User: Which surface of ferredoxin does this nanobody cover?

Target: MRLSMEEKQALYDYACPNHCNTVTRLKWVTALTVDPERKHRMLALARKIDTEEMEQCYPCFYRCLRSEMERYQQAKQYLHLVEAGTDYEEDMYDEAV

Starting binder: QWQLVESGGGLVQAGGSLRLSCTASGFTISTYYMGWYRQTAGNEREWVAFISNKGKPDEADSVKGRFTISRDNAKNTVYLQMNSLKPEDTAVYYCAAMDPSEDDDAAFEDIYWGQGTPVTVSS

Computed backbone of the complex, before any changes:
């Protein structure tokens, strides 16, 4: 399965250890999303997660995603301390959760 | 004609409690997932909680341990018990119903929405 950084961030923000609840959370977030393009992408993410294959591997997937995103958050924080360009931050990272 | 009506909002001091109610008319909630969301002045909509048609609750991490969702199908009503309220909980709270059998895009086009009940938590 291929996930964009936007999709990984959404799962980091909303996913929980329970697969069914994670799918349900993503559907609620989709319904609440105002921007049509973000809404469409969030629904597509919910569909990627809402599969029998994902259900089978979900505990491993969830832990790996959490670990990856925690490392990413730590690396991004370090990069902010080193980098001077605010425009780079605005364009490249989904810090506005 | 279907309708969801929220009640129980108001002004409360930090650390206080409120119980929100949402009563459905025109349909029965027994087969629906019921949920609460809130909207702050910053125009951000935040999911707060849902409860499955089988009574299994889930609360957002930001409110877990303080808020409890429950349902009473006989009264066609869902509740949100809000304890240990904080100023950041200030928002308009909305009730919603979602059909859990949807496995495609139409799921959130069939969502029933309430009109909201304002909650203000002062320090």
């Amino acid at each position: 399965m291929r996930l964009s950084m936007e999709e990984k961030q959404a799962l980091y923000d909303y996913a929980c250890p329970n697969h069914c609840n994670t799918v349900t959370r993503l559907k609620w977030v989709t319904a609440l999303t105002v921007d049509p393009e973000r809404k469409h992408r969030m629904l597509a993410l919910a569909r990627k997660i809402d599969t029998e294959e994902m259900e089978q591997c979900y505990p491993c997937f969830y832990r790996c995603l959490r670990s990856e995103m925690e490392r990413y958050q730590q690396a991004k924080q370090y990069l902010h301390l080193v980098e001077a360009g605010t425009d780079y931050e605005e364009d490249m990272y989904d810090e506005a959760v | 004609q279907w309708q969801l009506v929220e009640s129980g909002g108001g002004l409360v001091q930090a650390g206080g409690s409120l119980r929100l109610s949402c009563t459905a008319s025109g349909f029965t909630i027994s087969t629906y997932y019921m949920g609460w969301y809130r909207q702050t002045a910053g125009n951000e909509r935040e999911w707060v909680a849902f409860i499955s048609n089988k009574g299994k609750p889930d609360e957002a991490d930001s409110v877990k341990g303080r808020f409890t969702i429950s349902r009473d199908n006989a009264k066609n009503t869902v509740y949100l018990q809000m304890n240990s309220l904080k100023p950041e909980d200030t928002a308009v709270y909305y009730c919603a119903a979602m059909d859990p059998s949807e496995d495609d895009d139409a799921a959130f086009e069939d969502i029933y929405w309430g009109q909201g009940t304002p909650v203000t938590v002062s320090s």

Expert: It covers a mostly helical face, from target Asn21 to Arg47. Binder Trp47, Phe50, Ala96 and Met98 surround target Trp28, while framework residues Tyr37, Arg45 and Trp113 meet target Leu32. Numbering is sequential along each chain. All structures and binding changes here are computed, not measured in a lab.

User: How would you characterise the binding outcome of Asp58Ser?

Expert: Predicted binding is greatly impaired. In CDR2, Asp58 rests against target Asn21 and forms a salt bridge with target Arg25. With serine, the binder has no reliable placement, plausibly because that charge pairing is gone. The start remains the running best.

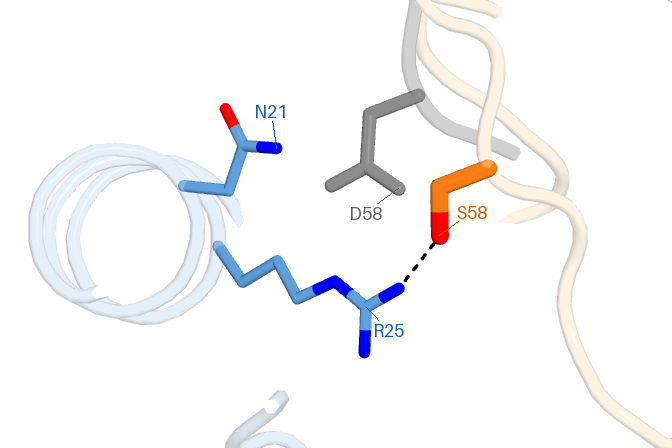
Asp58Ser, with the old side chain gray, the new one orange, and target Asn21 and Arg25 blue. The close-ups each come from a single predicted structure, whose polar contacts are dashed; the discussion ignores those that don't recur across predictions.

User: Is Phe108Leu worth synthesizing if my goal is tighter binding?

Expert: Likely so, as predicted binding improves. In CDR3, Phe108 lies against target Thr30, Ala31, Lys39 and Leu43, and leucine keeps all but Lys39. A smaller hydrophobic side chain may fit this patch more comfortably. This variant becomes the running best.

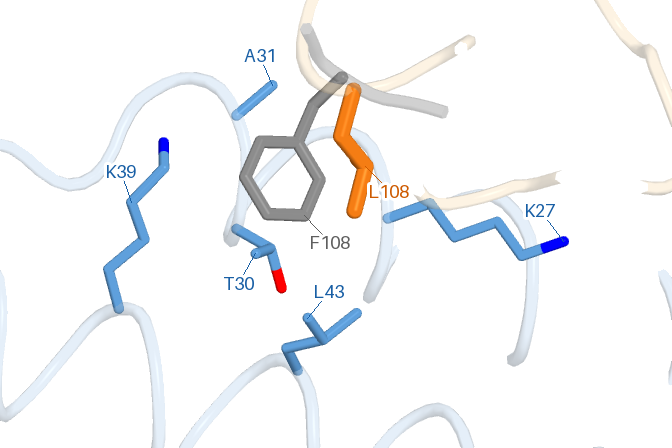
Phe108Leu beside target Lys27, Thr30, Ala31, Lys39 and Leu43.

User: So if I add Asp104Glu, does binding go down?

Expert: No, it is predicted to hold steady. Asp104 in CDR3 has no consistent partner, whereas the longer glutamate reaches target Lys27 and forms a salt bridge. It also approaches target Asp50, so repulsion may cancel the benefit. The substitution is not kept.

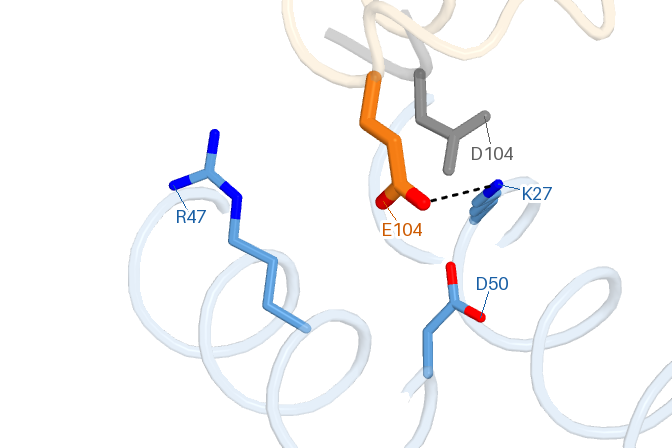
Asp104Glu with target Lys27, Arg47 and Asp50.

User: If we swap in Gly35Tyr, does the binder hold on any differently?

Expert: Yes, its predicted hold is far weaker. Gly35 in CDR1 just grazes target Trp28, and with tyrosine no convincing bound arrangement emerges. There is probably no room for a ring here, and glycine stays.

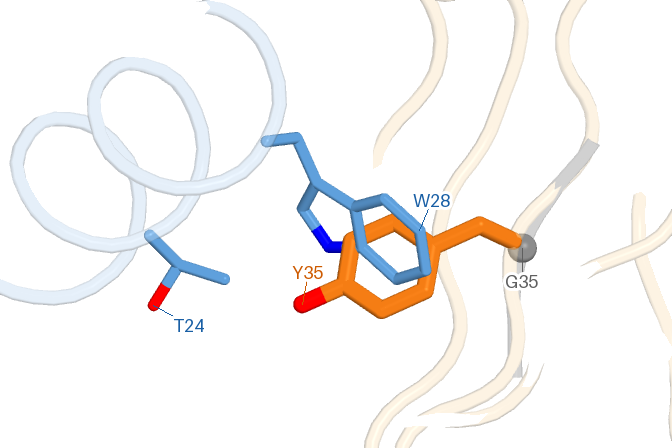
Gly35Tyr laid onto the earlier design's pose, with target Thr24 and Trp28.

User: What would you expect from Pro100Leu?

Expert: Expect stronger binding. Pro100 in CDR3 makes no lasting contact, while leucine brushes target Thr24, Lys27 and Trp28, although binder Ile111 leaves target Ala31. Extra nonpolar surface or a freer backbone could be responsible. The running best is now Phe108Leu+Pro100Leu.

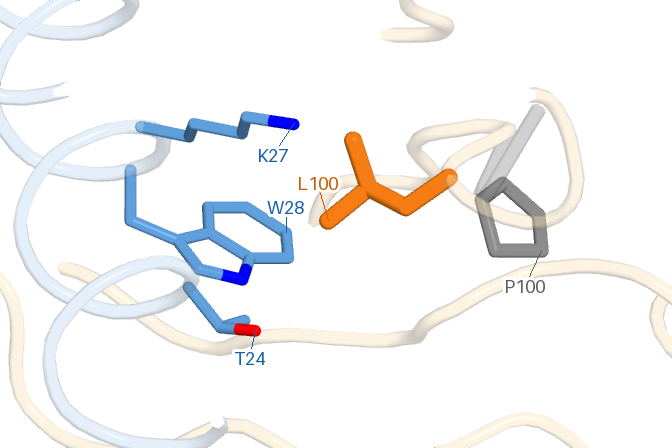
Pro100Leu near target Thr24, Lys27 and Trp28.

User: Is the interaction likely to be reinforced by Asp58Gly?

Expert: No, it is predicted to be badly undermined. Glycine removes the side chain that meets target Asn21 and pairs with Arg25, and the complex becomes uncertain. As with serine, the missing carboxylate is a likely cause. Asp58 stays.

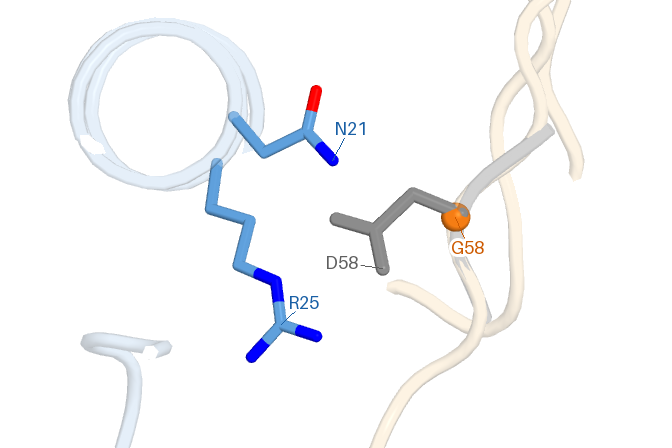
Asp58Gly laid onto the earlier design's pose, with target Asn21 and Arg25.

User: Characterise the binding outcome of Tyr33Gly.

Expert: Modelled binding is severely impaired. Tyr33 in CDR1 leans on target Thr24, whereas glycine only skims target Trp28. Binder Ile111 regains target Ala31, but binder Glu44, Phe50 and Glu59 lose their links to target Arg38, Asn21 and Arg25, respectively. The ring may help seat the wider interface, and it is retained.

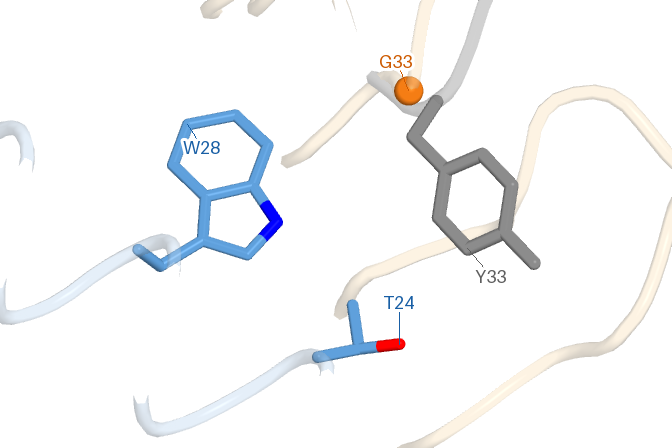
Tyr33Gly beside target Thr24 and Trp28.

User: Is Phe50Gln worth making for tighter binding?

Expert: No, it is predicted to bind far worse. Phe50 in CDR2 spans target Asn21, Thr24, Arg25 and Trp28. Glutamine keeps only Trp28, adding a hydrogen bond to it. Binder Tyr33 and Ile111 gain contacts, but binder Glu44, Arg45 and Trp47 part from target Arg38, Leu32 and Trp28, respectively. A hydrogen bond seems a poor trade for broad aromatic packing, and Phe50 stays.

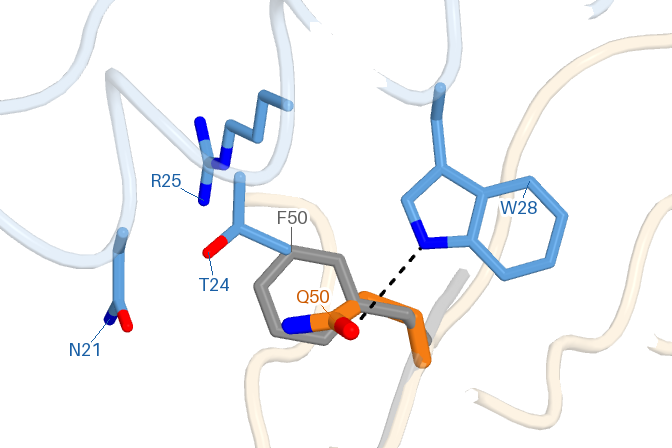
Phe50Gln with target Asn21, Thr24, Arg25 and Trp28.

User: If I introduce Glu59Asp, does binding go down?

Expert: Yes, predicted binding drops sharply. Either residue at this CDR2 position makes a backbone hydrogen bond to target Arg25. However, the salt bridges from binder Glu44 to target Arg38 and binder Asp61 to target Arg25 disappear. The local contacts do not explain why shortening the side chain does this. The running best is unchanged.

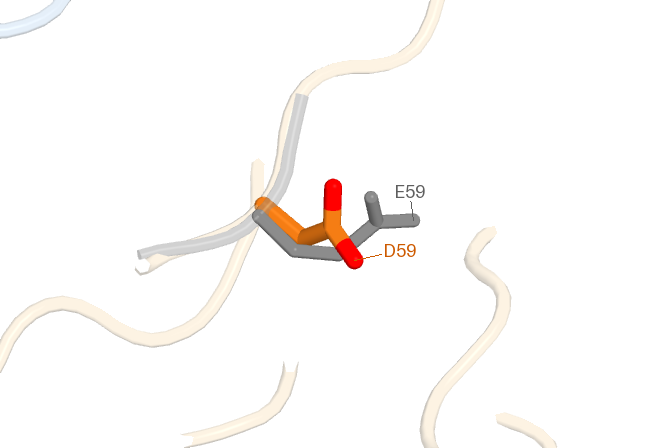
Close-up of Glu59Asp, with no target residue near enough to draw.

User: Does the binder hold on differently with Tyr33Val?

Expert: Yes, it is predicted to lose some hold. Valine settles against target Trp28 instead of Thr24, and binder Asp61 loses its salt bridge to target Arg25. Together with the glycine trial, this suggests that tyrosine's reach toward Thr24 matters. Tyr33 stays.

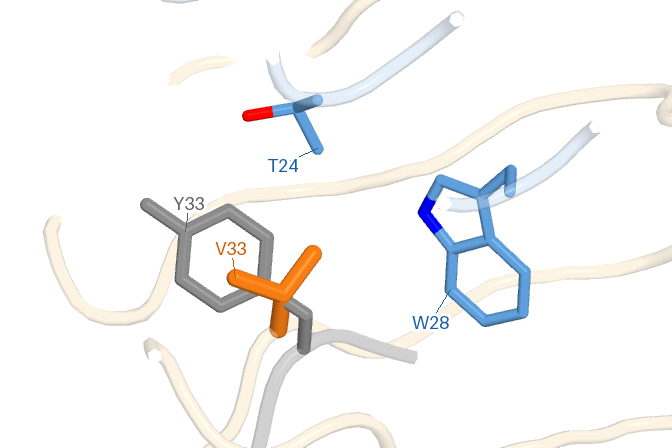
Tyr33Val near target Thr24 and Trp28.

User: What would you expect if Asp58Ile were applied?

Expert: Expect much weaker binding. Isoleucine offers bulk in place of the aspartate beside target Asn21 and Arg25, yet yields no dependable docking. Polar, tiny and hydrophobic replacements all fare badly, which points to the negative charge. Aspartate is kept.

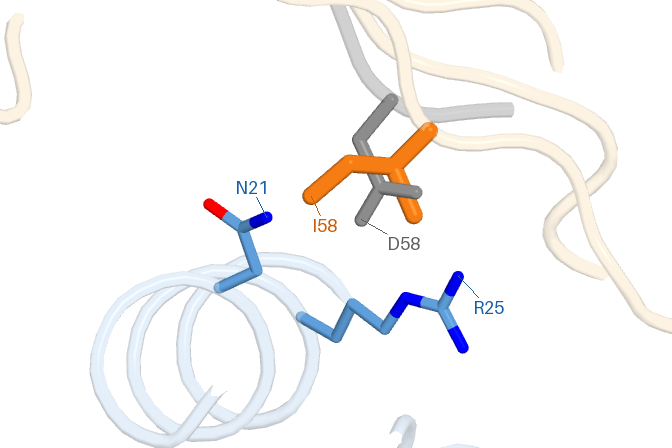
Asp58Ile beside target Asn21 and Arg25.

User: Is Ser52Thr likely to reinforce the interaction?

Expert: Yes, the predicted interaction is stronger. Neither residue at this CDR2 position consistently touches the target, though binder Ile111 regains target Ala31. The branched threonine might steady the loop, but the contacts offer no direct explanation. Ser52Thr joins Phe108Leu+Pro100Leu in the running best.

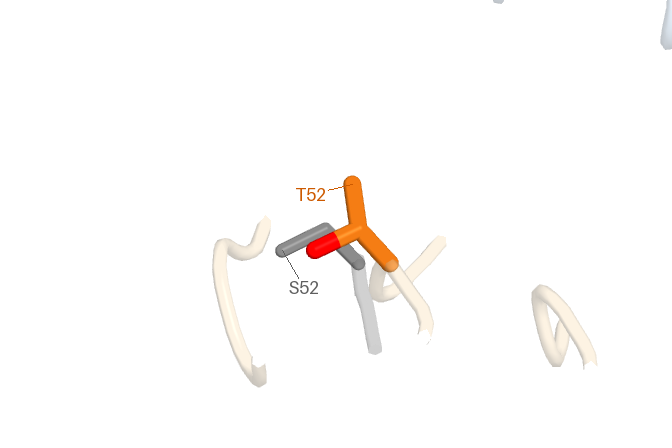
Close-up of Ser52Thr, with no target residue near enough to draw.

User: How would you characterise Gly35Lys?

Expert: Computed binding is heavily impaired. A long, charged side chain replaces the glycine that lightly meets target Trp28, and the binder cannot be placed with confidence. Crowding would account for both this and the tyrosine result. Gly35 stays.

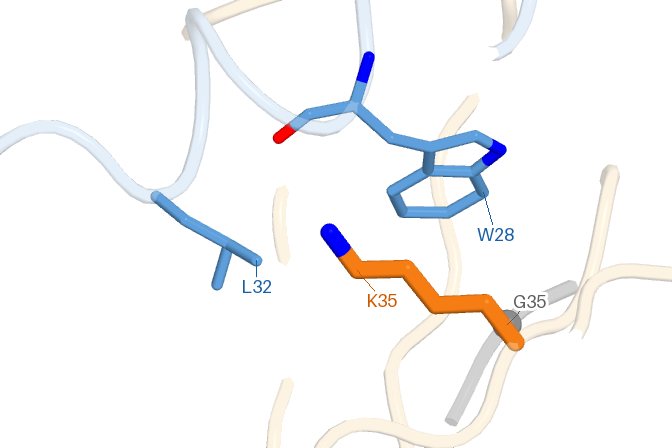
Gly35Lys with target Trp28 and Leu32.

User: Would Met98Tyr be worth synthesizing?

Expert: No, it is expected to bind worse. Met98 in CDR3 lies along target Lys27 and Trp28. Tyrosine keeps both, reaches target Ala31 and hydrogen bonds to the Lys27 backbone, while binder Ile111 gains target Trp28. But binder Leu108 loses target Thr30, and binder Trp113 loses target Ala31 and Leu32. The ring may displace its neighbours, and it is not kept.

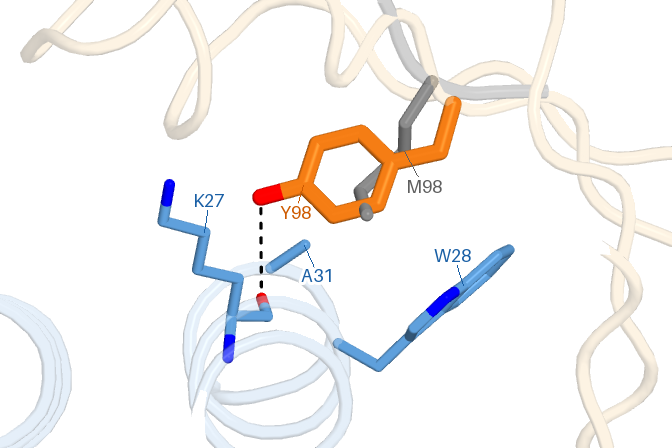
Met98Tyr beside target Lys27, Trp28 and Ala31.

User: Does binding go down with Phe50Met?

Expert: Yes, it drops in the prediction. Methionine still touches target Thr24 and Trp28 but misses Asn21 and Arg25. Being hydrophobic is apparently not enough without the breadth of the ring. The running best keeps Phe50.

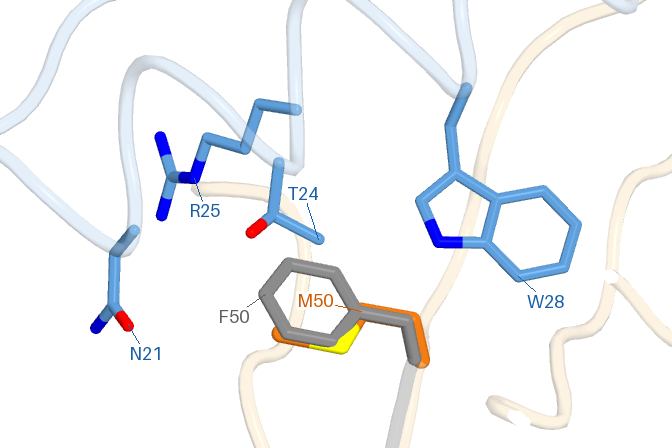
Phe50Met with target Asn21, Thr24, Arg25 and Trp28.

User: If we swap in Asp105Thr, does the hold change?

Expert: Not really, as predicted binding is about the same. In the running best, Asp105 of CDR3 only grazes target Leu43 and Arg47, and threonine still brushes Arg47. There seems to be little to lose here. The substitution is not carried forward.

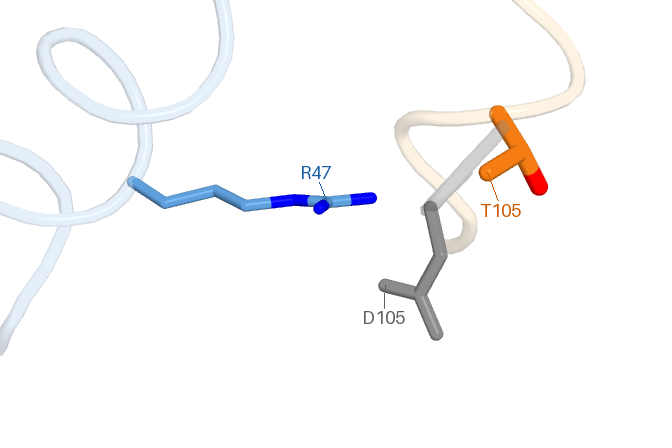
Asp105Thr near target Arg47.

User: What would you expect from Met98Arg?

Expert: Expect weaker binding. Arginine keeps target Trp28 but gives up Lys27. Binder Asp104 gains a salt bridge with target Arg47, while binder Trp113 loses target Ala31. Like tyrosine, arginine may disturb nearby packing, and its charge may suit target Lys27 poorly. Met98 stays.

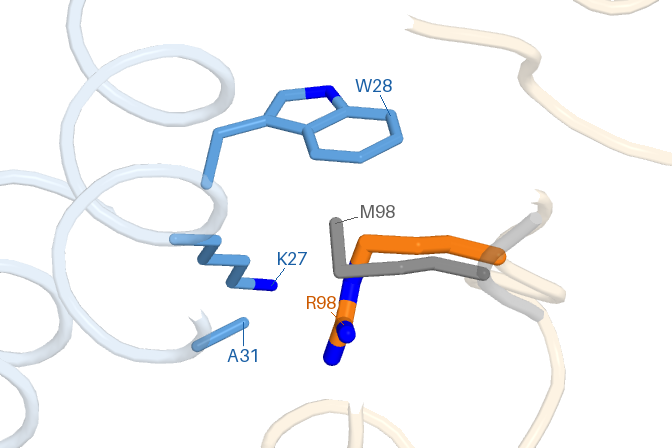
Met98Arg beside target Lys27, Trp28 and Ala31.

User: Which design comes out best overall?

Expert: Ser52Thr+Pro100Leu+Phe108Leu, which has a confidently modelled interface and is predicted to bind far better than the start.

Its sequence: QWQLVESGGGLVQAGGSLRLSCTASGFTISTYYMGWYRQTAGNEREWVAFITNKGKPDEADSVKGRFTISRDNAKNTVYLQMNSLKPEDTAVYYCAAMDLSEDDDAALEDIYWGQGTPVTVSS

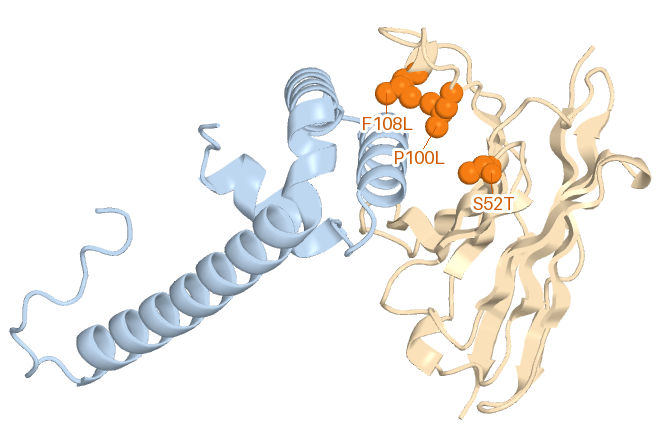
The whole final complex, with the target pale blue, the binder pale orange, and side chains that differ from the start as orange spheres.

User: What does this target want from a binder?

Expert: The predictions favor close, largely nonpolar packing around target Thr24, Lys27 and Trp28. On the binder, that means aromatic Tyr33 and Phe50, flexible Met98 and tiny Gly35. They also favor a negative charge at binder position 58, facing target Arg25, and glutamate over aspartate at 59.

Leucines at binder positions 100 and 108 suit the adjoining surface. In the best design both touch target Lys27, and Leu108 also meets target Thr30 and Leu43. Binder Thr52 appears to help indirectly. The framework covers target Leu32 and pairs its Glu44 and Asp61 with target Arg38 and Arg25, though no trial varies those framework positions.

The predictions argue against neutralizing binder Asp58, filling the space at 35, removing the rings at 33 and 50, or putting a larger side chain at 98. An added salt bridge or hydrogen bond is not enough to improve predicted binding when it comes with a nearby like charge or a loss of existing packing.